The target, a UspA domain-containing protein from Actinomycetes (possibly a single domain of it): MTYVVGYSPHKDDACALSVAAQFARSDKDSVHAVTVVPQGWEVAAGSATDGDFTAWAQGQGEASAEEALTLLGADAGVPIAASWVTGRSVPAALLEQVEALDADMIVVGSGANGAPGRVAMTAKTDRLLHSSPVPVAIAPRGYAAEPGSRFTRVTVGFRDDDATWHLLQRVADICRRTGASLRLVTVALDRPPMYTAAVSGAEDLVREQWRRQASAAQDEAVEHLVDAGFARDEVETVLARGATWVEALDSVEWHSGDVLVVGSSSTHLLTQVFLGSSAAKIVRASPVPVVVVP

The starting design, an 81-residue minibinder: SWKFLKMLLRELLRRARETPLSQFNVMEFAEEAENLESVGLGMAEKSDDKRSIREVADLLRQVYEVIERKARQLEAEAAAQ

Folding the sequences together gives this model.
Amino acid sequence: MTYVVGYSPHKDDACALSVAAQFARSDKDSVHAVTVVPQGWEVAAGSATDGDFTAWAQGQGEASAEEALTLLGADAGVPIAASWVTGRSVPAALLEQVEALDADMIVVGSGANGAPGRVAMTAKTDRLLHSSPVPVAIAPRGYAAEPGSRFTRVTVGFRDDDATWHLLQRVADICRRTGASLRLVTVALDRPPMYTAAVSGAEDLVREQWRRQASAAQDEAVEHLVDAGFARDEVETVLARGATWVEALDSVEWHSGDVLVVGSSSTHLLTQVFLGSSAAKIVRASPVPVVVVP
Amino acid sequence: SWKFLKMLLRELLRRARETPLSQFNVMEFAEEAENLESVGLGMAEKSDDKRSIREVADLLRQVYEVIERKARQLEAEAAAQ
Repeated sequence: MTYVVGYSPHKDDACALSVAAQFARSDKDSVHAVTVVPQGWEVAAGSATDGDFTAWAQGQGEASAEEALTLLGADAGVPIAASWVTGRSVPAALLEQVEALDADMIVVGSGANGAPGRVAMTAKTDRLLHSSPVPVAIAPRGYAAEPGSRFTRVTVGFRDDDATWHLLQRVADICRRTGASLRLVTVALDRPPMYTAAVSGAEDLVREQWRRQASAAQDEAVEHLVDAGFARDEVETVLARGATWVEALDSVEWHSGDVLVVGSSSTHLLTQVFLGSSAAKIVRASPVPVVVVP
Repeated sequence: SWKFLKMLLRELLRRARETPLSQFNVMEFAEEAENLESVGLGMAEKSDDKRSIREVADLLRQVYEVIERKARQLEAEAAAQ
């Protein structure tokens, strides 16, 4: 099995190669970097049958694949490959490679205009999240794993619903196979005050009720994991609050080797445009590599 | 060469301007722009042709401005439903 990396010919995508190599070291897999040269370039050029343009376009793909191998070879510790392909779009070509290589996951980088240390969604990534049959990992801008490292803790965005329980079981299997510890995170955003100080006590009661319900759901999940063979000290829980998703996730302690995992709704379709669900907002707020599981 | 990248960007800009709103796929145009931007960044790392870098950056800026303007117009039309 292998991790497919969507690699663009510039250094900001080195973070995707770093994440993929870390994941492959953790789960005894390989990395295959893929650069897509869109087929539409020949049509748009108007001189697409000219050998000069064709040679130039091929040269872009070849240079990118060579660069990816050079960057991976410095830090891989696993089997690596790189190639370039043509296709009608970057997401479609990457998904064809996933099928051809029987890949476990796609890994992509963040947009160059995003904040350093954060995930920044690109149009390619957004389209992949709506159509990928495999998990999609997104590296924060500028992310670099420690050389030779493995991921050490998987944090799962947890809510008490059927989709999240299925996600938790899949993540638990990964953690047992890789030796990574497991953490559950449940997020709530603070509302702006709607009333005078006289109603602030009611807000405190609602906040406390949420805390109790979230803690109880997390405790039930911990008991399930312990019954399935986890040591209790291998499972952590955290309740995260803040006025924004960034503030809430920043209130959580993150270490080197952390990965965030969230599920996409199994019933969602391509009805989302640019504005994401809660999962998409969590992804954009993540200070660590994030995996979106379909 | 820089001439091919500039040619591709000029064509993308023309198409983005000329495609009517009813046929304008924001995500597809954004993906095309991001692909060409990625190529331009890679070429800029290996070149000191400051004029071409500036011309490509200006073309990309114009492409993104058109895409953002039409995306806002589409959102406004959807809200007016």

The site included an aromatic patch formed by target W41, F53 and W56, which met the binder's first helix. The second helix reached target H10, V90, P91 and the stretch from T122 to R127. All complexes were modeled, and the outcomes drawn from them are predictions rather than measurements. Each candidate was made from the incumbent, the best design so far, and its substitutions were kept only if it ranked higher.

## Candidate 1: position 27

M to K at position 27 was predicted to bind worse. On the second helix, the methionine had rested against target A123, D126 and R127. The lysine variant could not be placed reliably, but a positive charge beside R127 was a plausible cost.

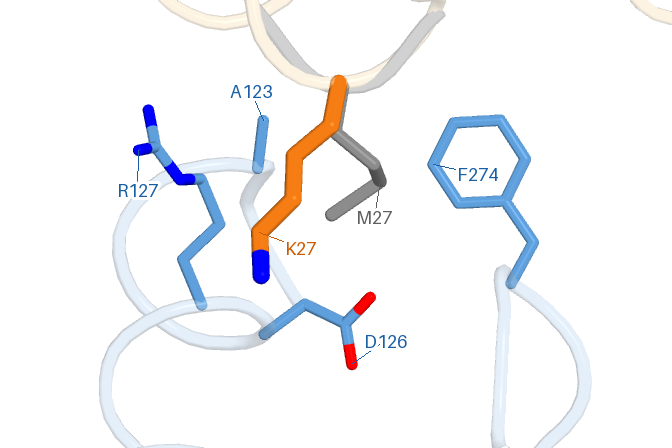
M to K at position 27 on the earlier pose, with the old side chain gray, the new one orange and target A123, D126, R127 and F274 blue. In every panel, a dashed line is a polar contact in that particular model; only those that persist from model to model count as bonds in the text.

## Candidate 2: positions 4, 11, 35

F to M at position 4, E to V at position 11 and N to G at position 35 together ranked lower. Binder F4 had covered target D52, F53 and W56, while binder E11 touched target A44. No dependable pose emerged. Lost packing or a helix loosened by glycine could have contributed.

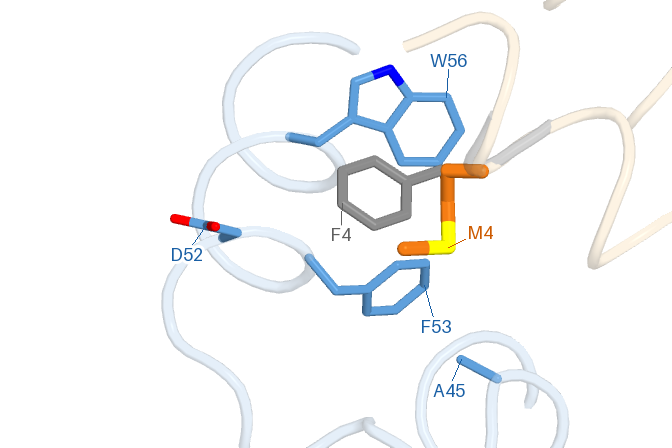
F to M at position 4 on the earlier pose, near target D52, F53 and W56.

## Candidate 3: positions 31, 45, 46

Predicted affinity fell with E to Y at position 31, E to A at position 45 and K to Y at position 46. Binder E31 had formed a salt bridge with target R127, which tyrosine cannot replace, and binder E45 had leaned on target H10. Either loss may have mattered, though the new arrangement was uncertain.

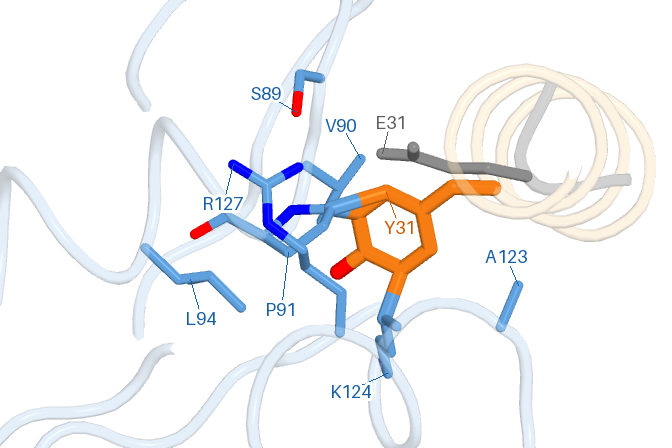
E to Y at position 31, with target V90, P91 and R127.

## Candidate 4: positions 4, 5, 8

Combining F to Y at position 4, L to I at position 5 and L to K at position 8 was expected to hurt. All three original first-helix residues had touched target W56. The variant's placement was unresolved, but burying a charged lysine among aromatic rings would probably be costly.

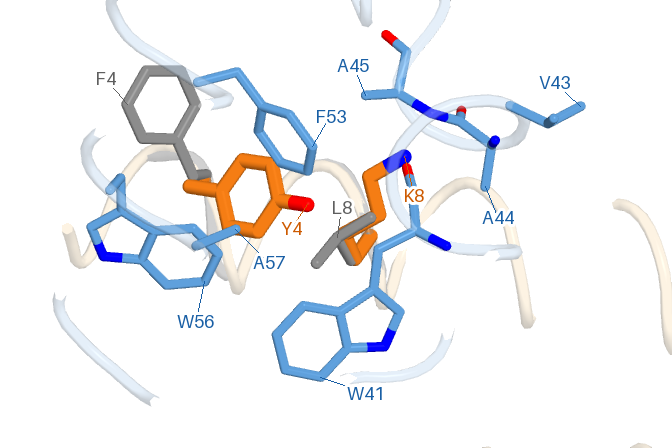
F to Y at position 4 and L to K at position 8 on the earlier pose, near target W41, F53 and W56.

## Candidate 5: position 8

L to G at position 8 was inferior by the score. The leucine had nestled among target W41, F53 and W56. Glycine offers no side chain to pack there and tends to destabilize helices, which may explain the result, although no trustworthy pose was obtained.

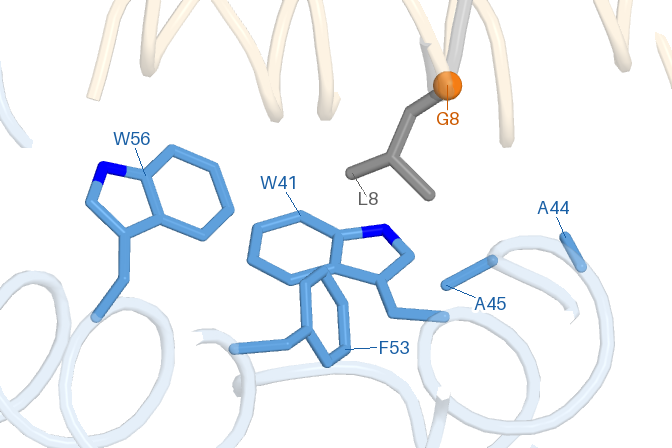
L to G at position 8 on the earlier pose, among target W41, F53 and W56.

## Candidate 6: positions 1, 7, 35

The candidate with S to Y at position 1, M to N at position 7 and N to E at position 35 ranked lower. Binder S1 had made a backbone hydrogen bond with target W56, and binder M7 had lain against target A45 and F53. Asparagine may have suited that nonpolar spot poorly, but the model was too uncertain to assign a cause.

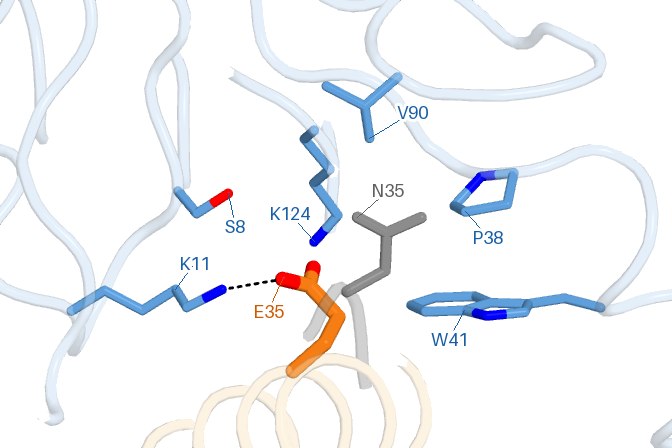
N to E at position 35, with target P38, V90 and K124.

## Candidate 7: positions 4, 32, 39

With F to P at position 4, E to F at position 32 and V to T at position 39, the design was predicted to bind far better and became the incumbent. Binder E32 had lacked a steady partner, whereas phenylalanine reached from the second helix to target P38, Q39, W41 and R88. An aromatic ring suits the flat faces of proline, tryptophan and arginine. Binder P4 and T39 kept contact with target W56 while giving up other neighbors.

Elsewhere, binder E11 gained hydrogen bonds to the backbone of target W41 and E42, and binder L8 parted from W41. The new ring was a plausible source of the gain, but none of the three substitutions was tested alone.

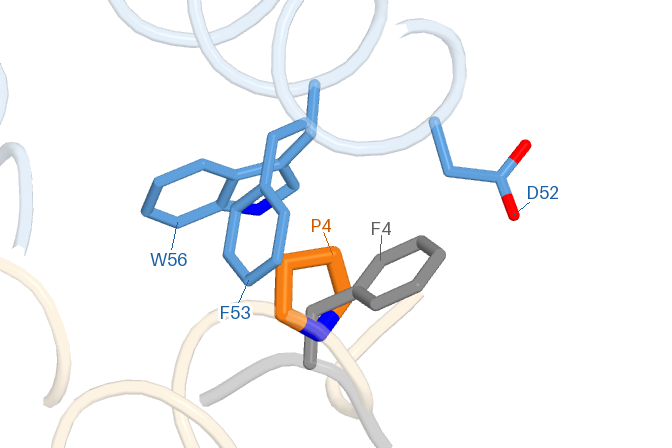
F to P at position 4, with target D52, F53 and W56.

## Candidate 8: position 27

Predicted affinity rose with M to Q at position 27, which was carried forward. Methionine's packing against target A123, D126 and R127 gave way to a hydrogen bond with the A123 backbone. A neutral amide can make that bond without bringing lysine's charge near R127, perhaps explaining their opposite outcomes. Binder E34 and N35 also gained hydrogen bonds to the backbone of target K124 and G87, respectively, although binder L8 left target W56.

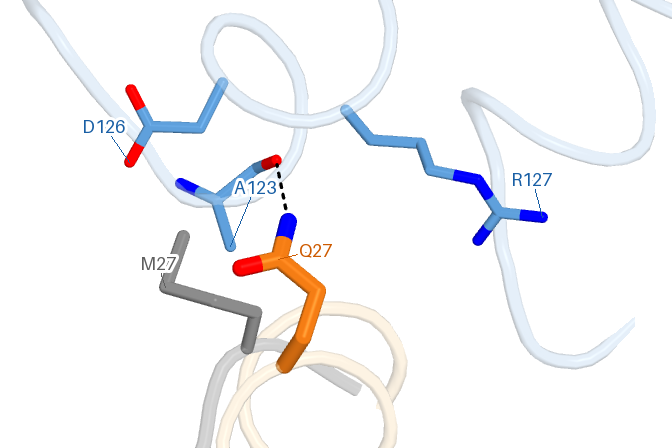
M to Q at position 27, with target A123, D126 and R127.

## Candidate 9: positions 11, 30, 38

E to F at position 11, A to F at position 30 and S to N at position 38 ranked far lower as a set. Binder E11 had hydrogen-bonded to the backbone of target W41, which a phenylalanine side chain cannot do. Binder A30 and S38 had only grazed the target. Larger replacements may have crowded it, but there was no reliable pose to check.

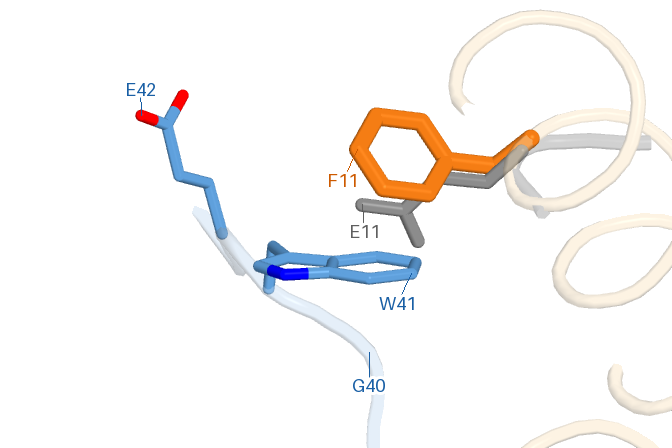
E to F at position 11 on the earlier pose, beside target G40, W41 and E42.

## Candidate 10: position 15

R to I at position 15 was expected to hurt greatly. The first-helix arginine had lain against target W41, but the binder shifted and isoleucine met target Y195 instead. Binder M7 and E31 also lost their packing with target T49 and R127, respectively. Arginine's long, flat-tipped side chain may have helped hold the binder's orientation.

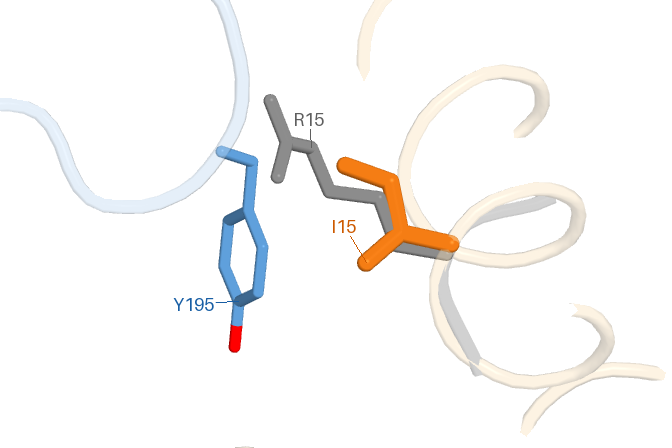
R to I at position 15 near target Y195, with the old binder laid onto the new pose.

## Candidate 11: positions 15, 32, 37

Predicted affinity fell sharply with R to W at position 15, F to Y at position 32 and E to R at position 37. The tryptophan touched target W41 and V43. The tyrosine hydrogen-bonded to the backbone of target Q39 and W41 but gave up packing against P38, Q39 and G40. Binder position 37 stayed peripheral. The new bonds may not have repaid the lost packing, though the substitutions' effects could not be separated.

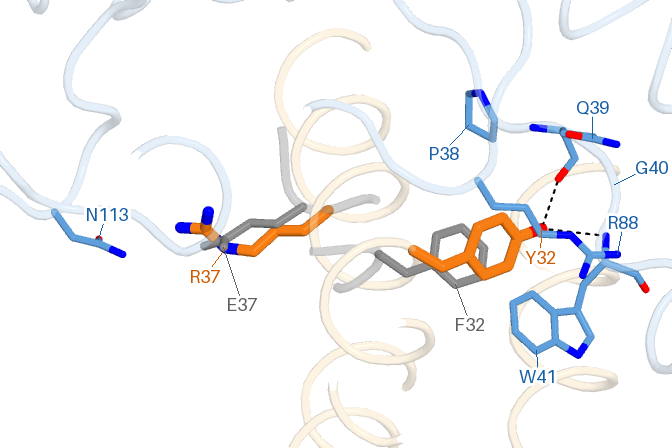
F to Y at position 32 and E to R at position 37, with target P38, Q39, W41, R88 and N113.

## Candidate 12: position 27

Q to F at position 27 was predicted to bind worse. The ring settled against target D126 and could not keep the hydrogen bond to target A123, while binder E31 lost packing with target S89 and R127. Contacts gained elsewhere apparently did not compensate.

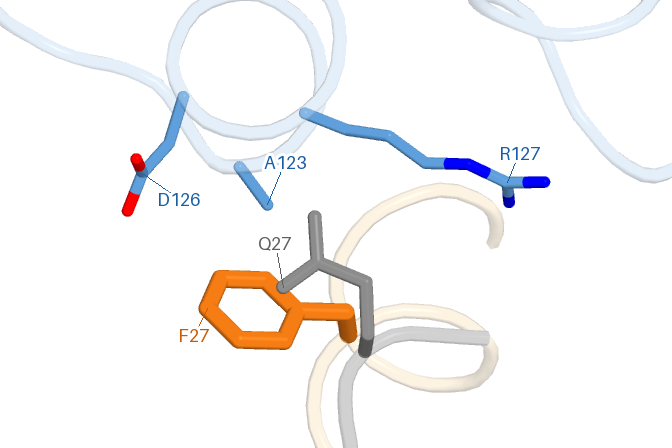
Q to F at position 27, with target A123, D126 and R127.

## Candidate 13: positions 15, 31, 46

R to H at position 15, E to D at position 31 and K to T at position 46 gave a design far inferior by the score. Each shortened a side chain that had reached the target: arginine to W41, and glutamate and lysine to salt bridges with R127 and E67. Insufficient reach was a reasonable inference, though the pose remained undetermined.

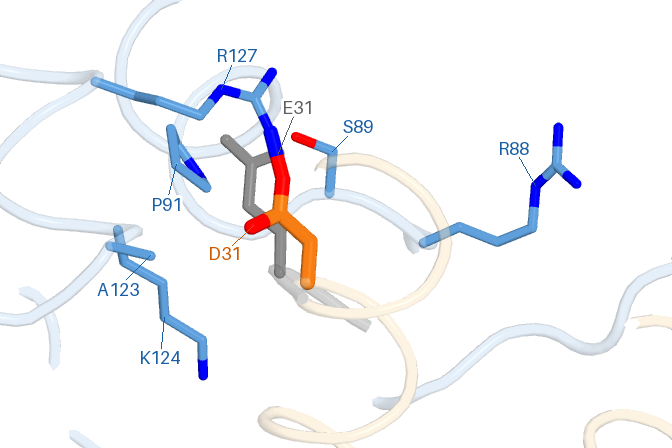
E to D at position 31, with target S89, P91, A123 and R127.

## Candidate 14: position 34

E to Y at position 34 ranked far lower. This second-helix glutamate had sat against target T122 and A123 and hydrogen-bonded to the backbone of A123 and K124. A carboxylate suits the exposed amide groups at the start of a helix. Tyrosine probably could not fill that role, and the variant found no convincing placement.

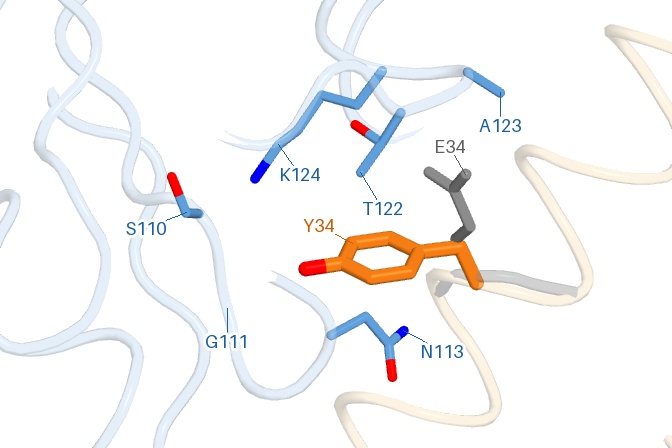
E to Y at position 34 on the earlier pose, near target T122, A123 and K124.

## Candidate 15: positions 8, 15, 27

Together, L to Y at position 8, R to V at position 15 and Q to W at position 27 were expected to hurt. The tyrosine spread across target G40, V43, T49 and F53 and bonded to the W41 backbone. However, valine met target V43 instead of W41, and tryptophan traded the bond to target A123 for packing against R127. Those losses may have outweighed the tyrosine's wider contact.

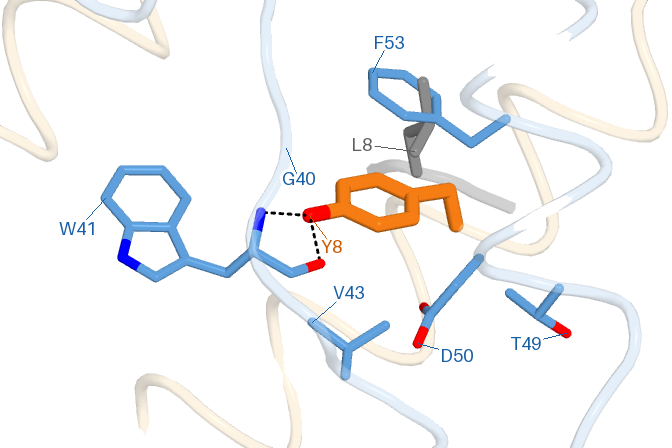
L to Y at position 8 near target W41, V43 and F53, with the old binder laid onto the new pose.

## Candidate 16: positions 29, 34, 39

Far worse binding was predicted for F to I at position 29, E to W at position 34 and T to V at position 39. Binder F29 had touched target W41, and binder T39 had touched target P38 and W56. The complex could not be modeled with confidence, but losing the hydrogen bonds of binder E34 was a likely contributor, given candidate 14.

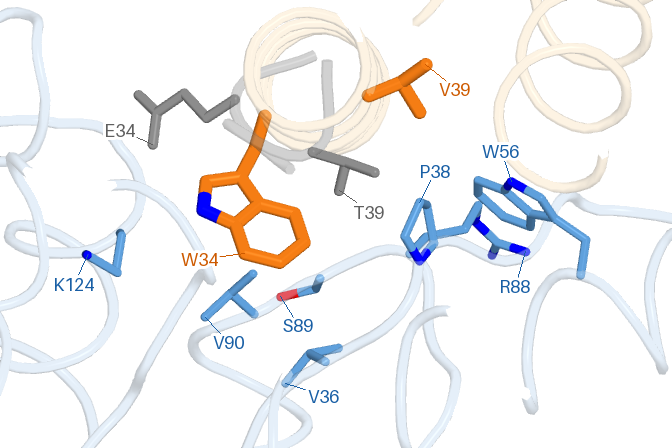
E to W at position 34 and T to V at position 39 on the earlier pose, near target P38, W56 and K124.

## Candidate 17: position 45

Predicted affinity fell steeply with E to Q at position 45. The second-helix glutamate had rested against target H10 and K11 and hydrogen-bonded to the K11 backbone. Glutamine is similar in size but neutral, suggesting that the carboxylate mattered beside these residues, although no firm pose confirmed this.

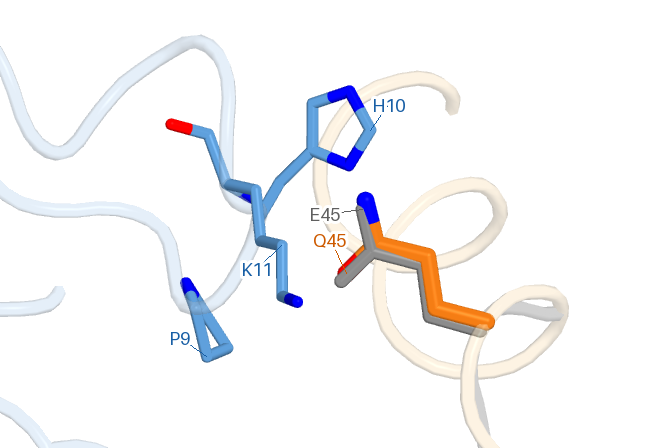
E to Q at position 45 on the earlier pose, beside target P9, H10 and K11.

## The resulting design

Candidate 8 was the best overall and ranked far higher than the start, with a confidently predicted interface. It carried F to P at position 4, M to Q at position 27, E to F at position 32 and V to T at position 39.

Its sequence: SWKPLKMLLRELLRRARETPLSQFNVQEFAEFAENLESTGLGMAEKSDDKRSIREVADLLRQVYEVIERKARQLEAEAAAQ

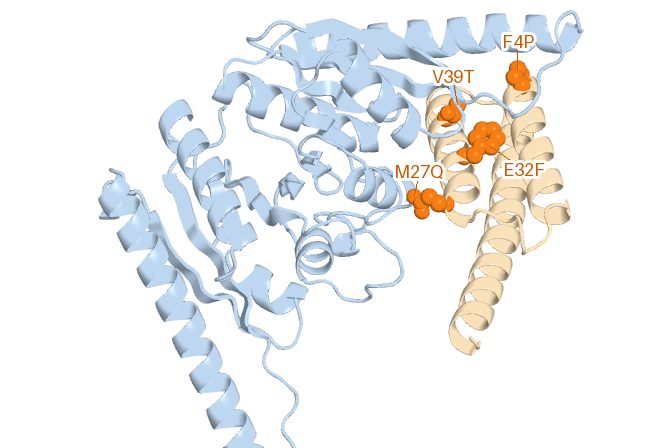
The whole final complex, with the target pale blue, the binder pale orange and side chains that differ from the start as orange spheres.

The predictions favored surrounding target W41 with binder E11, L12, R15, F29 and F32, and keeping a leucine at position 8 against target F53. Phenylalanine at position 32 appeared to suit the target's P38 to W41 stretch, although it arrived together with binder P4 and T39.

Along the second helix, they favored specific polar partners: a neutral amide at position 27 for the backbone of target A123, and glutamates at position 34 for target A123 and K124 and at position 45 for target H10 and K11. The salt bridges from binder E31 and K46 also looked worth keeping, though they were changed only in combinations.

The predictions argued against glycine at position 8, isoleucine at 15, lysine or an aromatic ring at 27, an aromatic ring at 34 and loss of the charge at 45.